# Mutations in a minibinder against a bacterial PIN domain nuclease

The target was a bacterial PIN domain nuclease.

Target sequence: MSRIYWDTMLFIYWLEDHPQLAKRVGAIRSRMEDRDDTLITGAFTFGEILAGVYRNGNPQLADETKRLLESVVAEVVPFTTDTADHYARIRGALGIAPADAIHLAAAAEAGADLFLTNDRKLVGKFVPGIQFIAALDTQLF

Starting binder sequence: RRESAYALVFRLFFKLSSRDGDDSDEDIDRLYDLYRAAGGSERLRRFVRRRGNAVARRLRRRIVRRKRAAQ

This is the structural model for those sequences.
Amino acid sequence: MSRIYWDTMLFIYWLEDHPQLAKRVGAIRSRMEDRDDTLITGAFTFGEILAGVYRNGNPQLADETKRLLESVVAEVVPFTTDTADHYARIRGALGIAPADAIHLAAAAEAGADLFLTNDRKLVGKFVPGIQFIAALDTQLF
Amino acid sequence: RRESAYALVFRLFFKLSSRDGDDSDEDIDRLYDLYRAAGGSERLRRFVRRRGNAVARRLRRRIVRRKRAAQ
């Protein structure tokens, strides 16, 4: 029963049926369901996914995508002034790119036990509010 | 070859329907519409073929039936 944050690329690998990573992400999701883990992501994740749907689809499809994603994710972290404080601290301390810092700030605000990413540059960094940052090959699953 | 946003939404809707065991005619119709809007690609057909649940079986039958009606 862990609170696990997915960055945008996990959803993308899973939904686009990525040839190397979709099975791994699917297996992680199955294990999370078996353990009653909480799937957390940020509102920015929705923005990143929906941008692609607007670009390659239409507003009606984007609305459908949003509704479906809301049923997948147990918690969507808004970006508030409190989240912005987490973001500022992360950017100031670690020099991490803005998009990554937005995700990490949301995960920190939510008190995530685990932040899952395929960006190895993030793995092992210390962010107050997040217990662990791990890659997709983590032995936790 | 880039897949459309319709393929992404198809896979999302398929995964949710399959998990919940929801194979109502309305859901199968929507899945077929998304499949067609995405271009009916072999990649999407393979995605469905690799699954053995009721949603997958009903959708495969719908695809075959509509292909025969179009010939």

All structures and outcomes described here were predicted by a model, and none was measured in an experiment.

## Phe13→Leu

The mutation Phe13→Leu, in the binder's first helix, gave a predicted gain. Both side chains rested against Leu68 on a target helix, so the contacts did not explain the difference, though leucine may have fitted its aliphatic neighbor more easily than a rigid ring. This variant became the parent sequence.

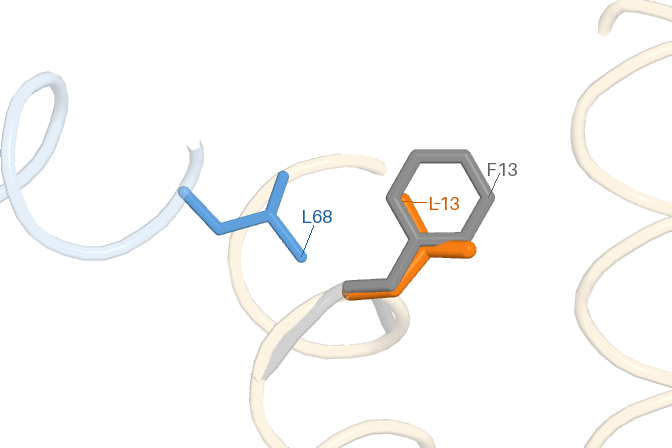
Phe13→Leu beside target Leu68, with the old side chain in gray, the new one in orange and the target residue in blue. Dashes in these pictures mark polar contacts in a single prediction; the text follows the consensus of the predictions, so the two can differ.

## Arg51→Asn

Arg51→Asn, in the third helix, produced a large predicted loss and was dropped. The arginine had only grazed target Asp17, yet without it the model could not place the binder reliably. So slight a contact hardly explained this; the lost positive charge or asparagine's low helix propensity may have contributed.

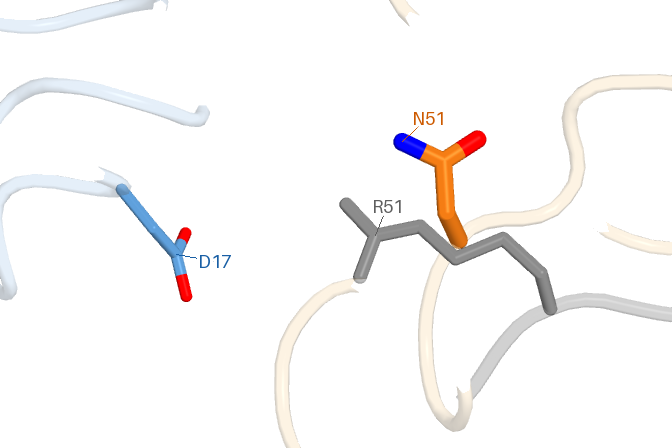
Arg51→Asn, shown with target Asp17.

## Val9→Glu

With Val9→Glu in the first helix, the variant came out far behind the parent sequence in the prediction. Valine had lain against target Leu61 and Glu64, and no dependable complex emerged after the change. A carboxylate would probably be unwelcome between a leucine and another acid, and Val9 was retained.

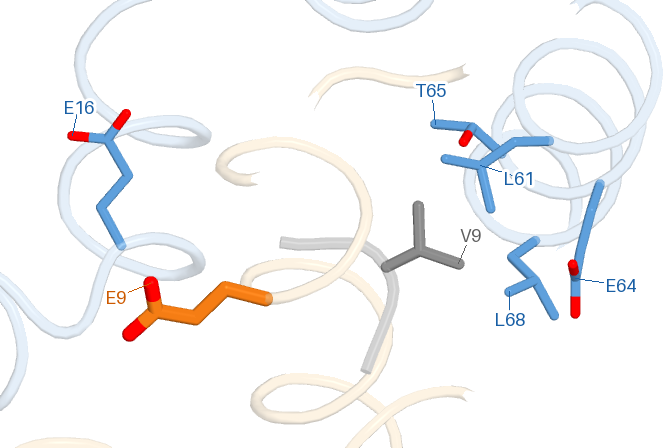
Val9→Glu superimposed on the parent pose, with target Leu61, Glu64, Thr65 and Leu68.

## Val9→Met and Leu16→Val

The first-helix pair Val9→Met and Leu16→Val was predicted to be very harmful, and neither was kept. In the parent sequence, Val9 met target Leu61 and Glu64, while Leu16 covered target Leu68 and Val72. The variant's placement was uncertain. Methionine may have crowded one site, or valine fallen short of the other, but the effects could not be separated.

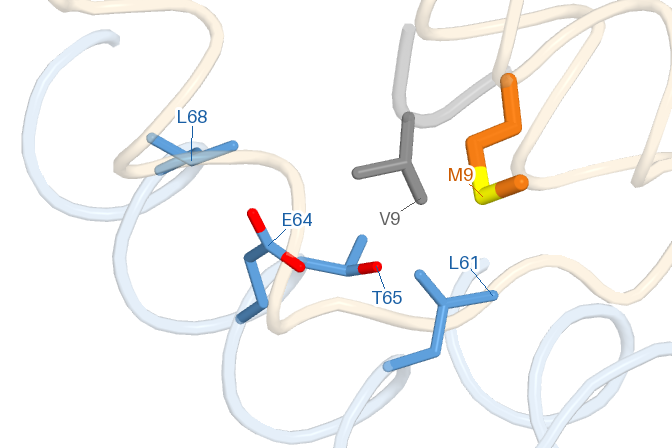
Val9→Met overlaid on the parent pose, near target Leu61, Glu64, Thr65 and Leu68.

## Arg19→Leu

Arg19→Leu, further along the first helix, made a much poorer predicted binder. Arginine had formed a salt bridge with target Glu33 while sitting near the like charge of target Arg29; leucine scarcely reached either. Leaving Glu33 without a polar partner probably outweighed any relief from repulsion, and the parent sequence stood.

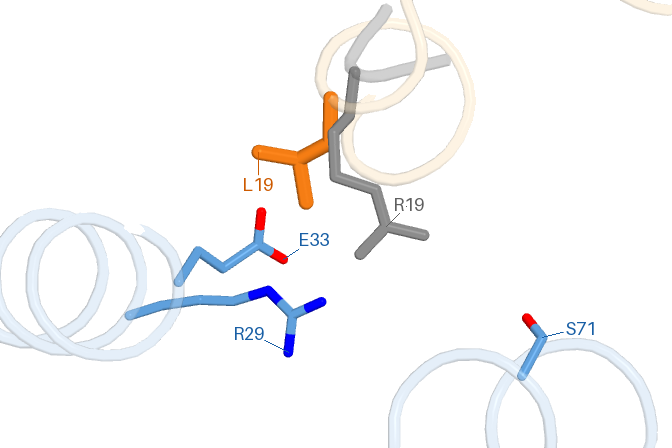
Arg19→Leu with target Arg29, Glu33 and Ser71.

## Arg43→Gly

For Arg43→Gly, in the third helix, the predicted effect was negative. Arginine had hydrogen-bonded to the backbone of target Glu16 and Asp17, where a helix gives way to a loop, whereas glycine made no lasting contact. Binder Leu12 picked up a contact with target Trp14, apparently too little to compensate, and the mutation was discarded.

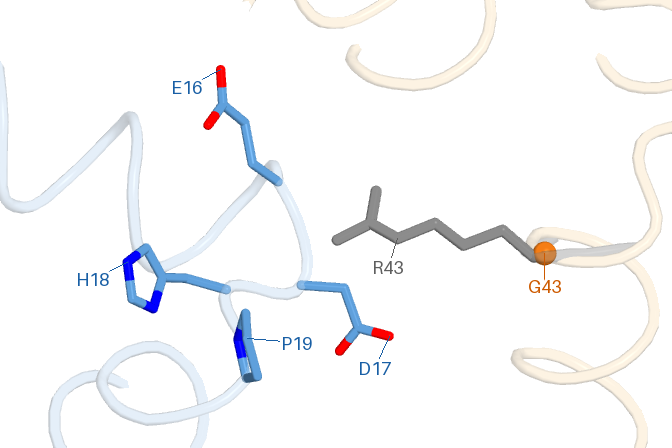
Arg43→Gly beside target Glu16, Asp17, His18 and Pro19.

## Leu16→Gln

Leu16→Gln brought a large predicted loss and was not carried forward. Leucine had nestled against target Leu68 and Val72, but glutamine found no stable partner and the binder shifted on the target. This suggested that a nonpolar contact here helped hold the first helix in register.

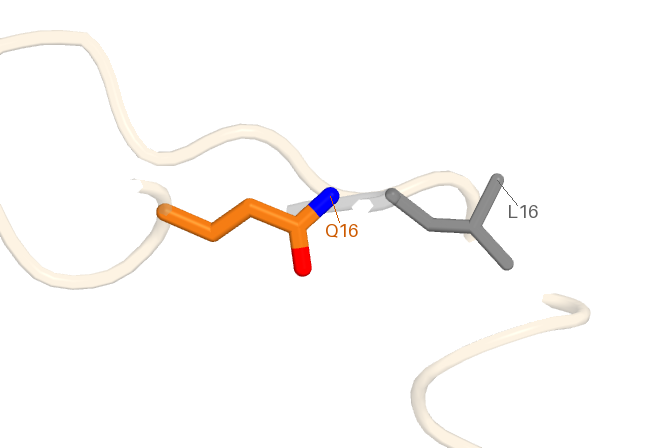
Leu16→Gln, with the parent binder laid onto the new pose and no target residue near enough to draw.

## Lys15→Phe and Phe47→Asn

A variant combining Lys15→Phe in the first helix with Phe47→Asn in the third came out far behind in the prediction and was set aside. Lys15 had leaned on target Trp14, and Phe47 on target Asp17. With no trustworthy model of the new complex, the cause remained open: phenylalanine offered no polar group at position 15, and asparagine removed an aromatic surface at position 47.

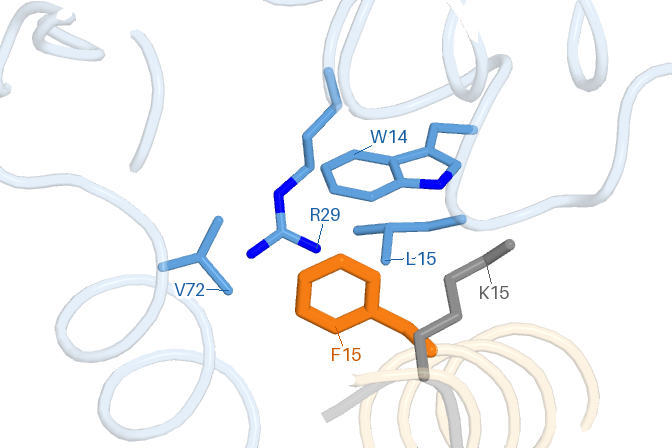
Lys15→Phe with target Trp14, Leu15, Arg29 and Val72.

## Arg43→Ile and Arg50→Pro

Together, Arg43→Ile and Arg50→Pro had a strongly negative predicted effect, leaving the parent sequence unchanged. Arg43 had bonded to the backbone of target Glu16 and Asp17, and Arg50 had formed a salt bridge with that same aspartate. The variant could not be positioned with confidence. Neither new side chain could supply those interactions, and proline may also have disrupted the third helix.

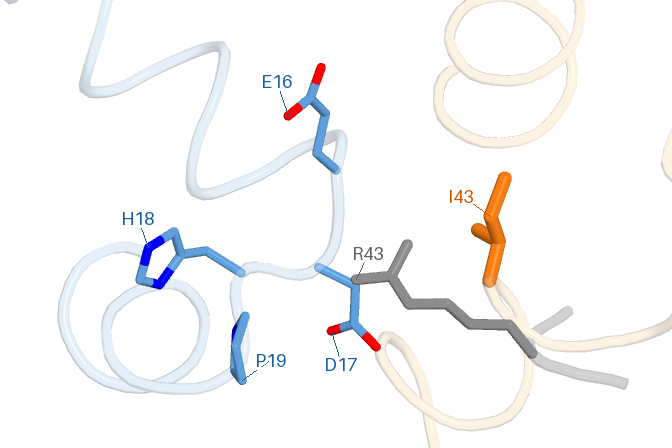
Arg43→Ile superimposed on the parent pose, with target Glu16, Asp17, His18 and Pro19.

## Lys15→Tyr and Phe47→Trp

Lys15→Tyr with Phe47→Trp yielded a better predicted binder. Where lysine had touched only target Trp14, tyrosine lay against target Trp14, Arg29, Glu33 and Val72 and hydrogen-bonded to Arg29 and Glu33. A ring tipped with a hydroxyl seemed well suited to this partly nonpolar, partly charged site. Trp47 rested on target Asp17, as phenylalanine had.

Elsewhere, binder Arg1 gained a backbone hydrogen bond to target Asn56, and binder Leu16 reached target Ser71. Binder Arg19 traded its salt bridge with target Glu33 for a hydrogen bond to the Ser71 backbone. Binder Ala5 and Arg11 lost their contacts with target Val53 and Glu16, respectively. Although the contacts changed most at Tyr15, neither mutation was tested alone, so neither could take the credit. Both entered the parent sequence.

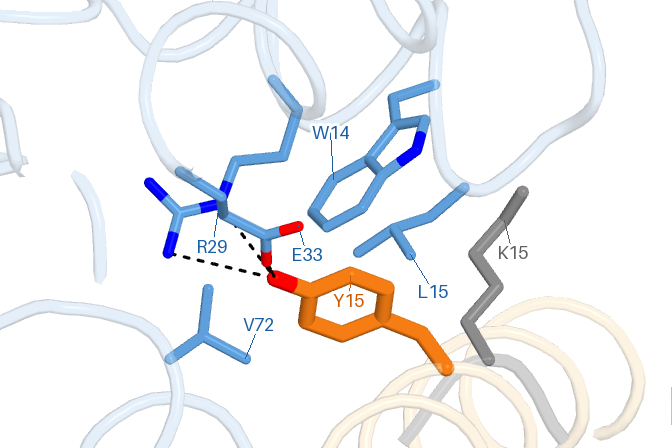
Lys15→Tyr among target Trp14, Leu15, Arg29, Glu33 and Val72.

## Val9→Ala and Asp33→Arg

Pairing Val9→Ala with Asp33→Arg caused a large predicted loss against the new parent sequence, and both were dropped. Val9 had contacted target Leu61 and Glu64, whereas Asp33, in the binder's second helix, had no consistent target partner. The variant's binding mode was unresolved, so this pair alone could not distinguish lost packing from an effect of charge reversal.

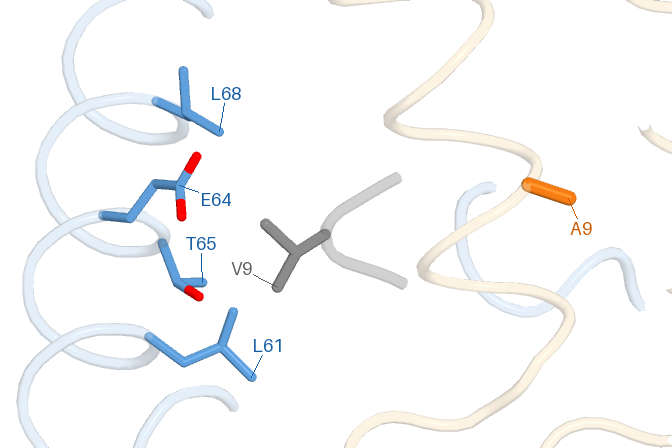
Val9→Ala from the double variant, overlaid on the parent pose with target Leu61, Glu64, Thr65 and Leu68.

## Val9→Ala

On its own, Val9→Ala was predicted to be very harmful and was rejected. The model again failed to settle on a complex, showing that the charge reversal at binder position 33 was not needed for such a loss. Alanine was probably too small to fill the space against target Leu61 and Glu64.

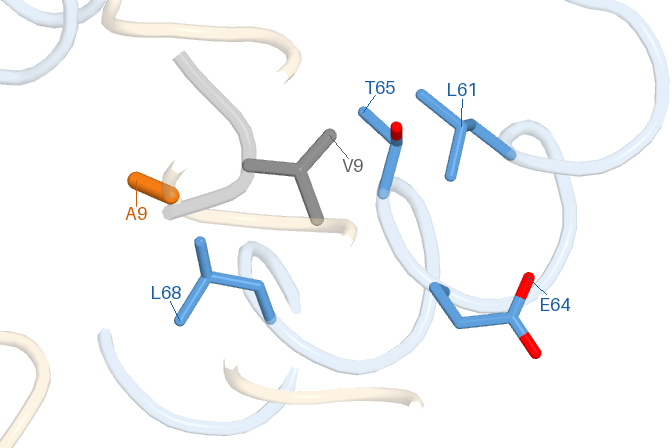
Val9→Ala alone, with target Leu61, Glu64, Thr65 and Leu68.

## Ala5→Leu and Leu16→Phe

Ala5→Leu and Leu16→Phe enlarged two first-helix side chains and made a far poorer predicted binder. Ala5 had sat against target Asn56, and Leu16 against target Leu68, Ser71 and Val72. No convincing arrangement was found for the variant. Extra bulk at either site might have pushed the helix away, and neither mutation was kept.

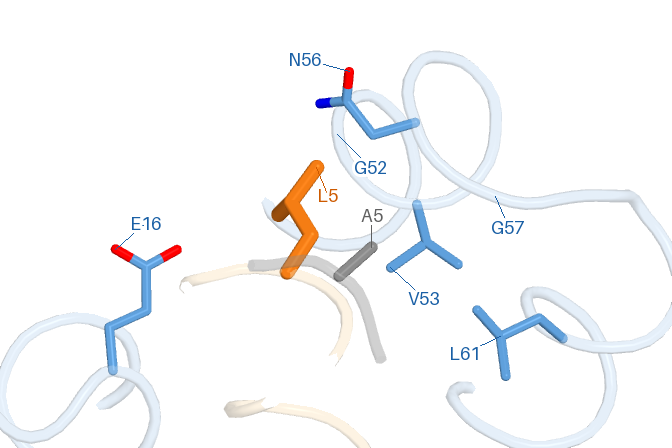
Ala5→Leu laid onto the parent pose, near target Val53, Asn56, Gly57 and Leu61.

## Arg2→Ile and Arg19→Trp

The predicted effect of Arg2→Ile with Arg19→Trp, at opposite ends of the first helix, was strongly negative. Arg2 had merely brushed target Asn56, while Arg19 had hydrogen-bonded to the backbone of target Ser71. The variant's pose was unreliable. Losing that bond, adding a bulky ring or removing two positive charges could each have mattered, and both arginines stayed.

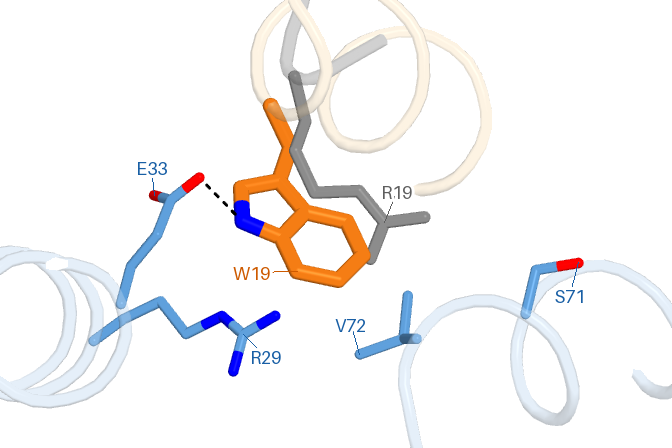
Arg19→Trp with target Arg29, Glu33, Ser71 and Val72.

## Arg1→Ala

Arg1→Ala, at the binder's N-terminus, came out far behind in the prediction and was not adopted. The backbone hydrogen bond to target Asn56 disappeared, the binder moved, and its Tyr15 no longer lay against target Glu33. Alanine has the same backbone groups, so the contacts did not readily explain why the side chain mattered.

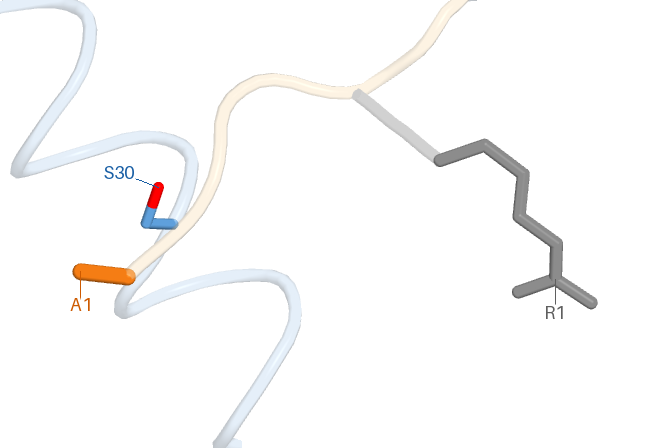
Arg1→Ala, with the parent binder laid onto the new pose and target Ser30 drawn.

## Val9→Thr

Val9→Thr resulted in a large predicted loss, and valine remained. The model could not dock this variant with any certainty. Threonine has nearly valine's shape but carries a hydroxyl in place of a methyl, suggesting that the site by target Leu61 and Glu64 needed nonpolar character as well as a suitable size.

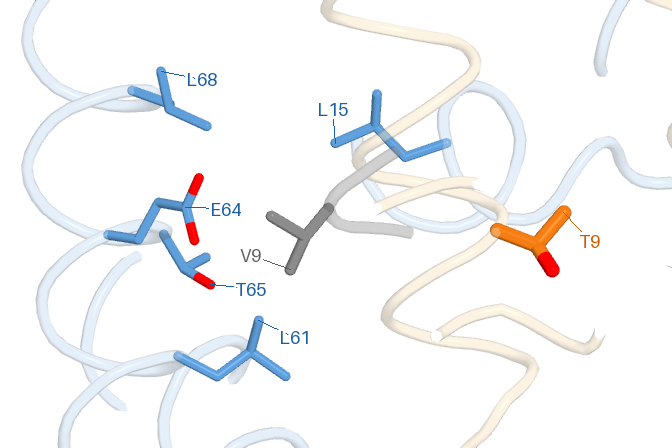
Val9→Thr overlaid on the parent pose, with target Leu15, Leu61, Glu64, Thr65 and Leu68.

## The design with Phe13→Leu, Lys15→Tyr and Phe47→Trp

The best design overall carried these three mutations. It came out far ahead of the starting binder in the prediction, with a confidently modelled interface.

Final binder sequence: RRESAYALVFRLLFYLSSRDGDDSDEDIDRLYDLYRAAGGSERLRRWVRRRGNAVARRLRRRIVRRKRAAQ

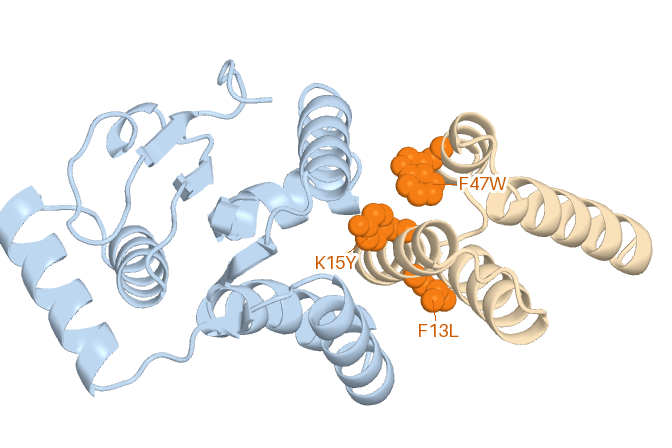
The final complex, with the target in pale blue, the binder in pale orange and the side chains of Leu13, Tyr15 and Trp47 as orange spheres.

## What the predictions favored

The predictions favored a nonpolar face on the binder's first helix, where Leu8, Val9, Leu12, Leu13 and Leu16 covered target Leu15, Leu61, Leu68, Leu69 and Val72. Binder position 9 called for valine over smaller, polar or acidic residues, position 13 for leucine over phenylalanine, and position 16 for leucine over glutamine.

Around that face, the favored design supplied polar partners. Its Tyr15, introduced together with Trp47, bonded to target Arg29 and Glu33, while its Tyr6 reached target Asn58 and its Arg30 paired with target Glu64. Binder Arg11, Arg43, Trp47 and Arg50 surrounded target Asp17 with hydrogen-bond donors, positive charge and an aromatic surface.

The predictions argued against replacing binder Arg1, Arg19, Arg43 or Arg51 with the neutral residues tried, even where the contact looked minor. Added bulk at binder positions 5 and 16 and proline in the third helix also looked best avoided, although that evidence came only from paired mutations.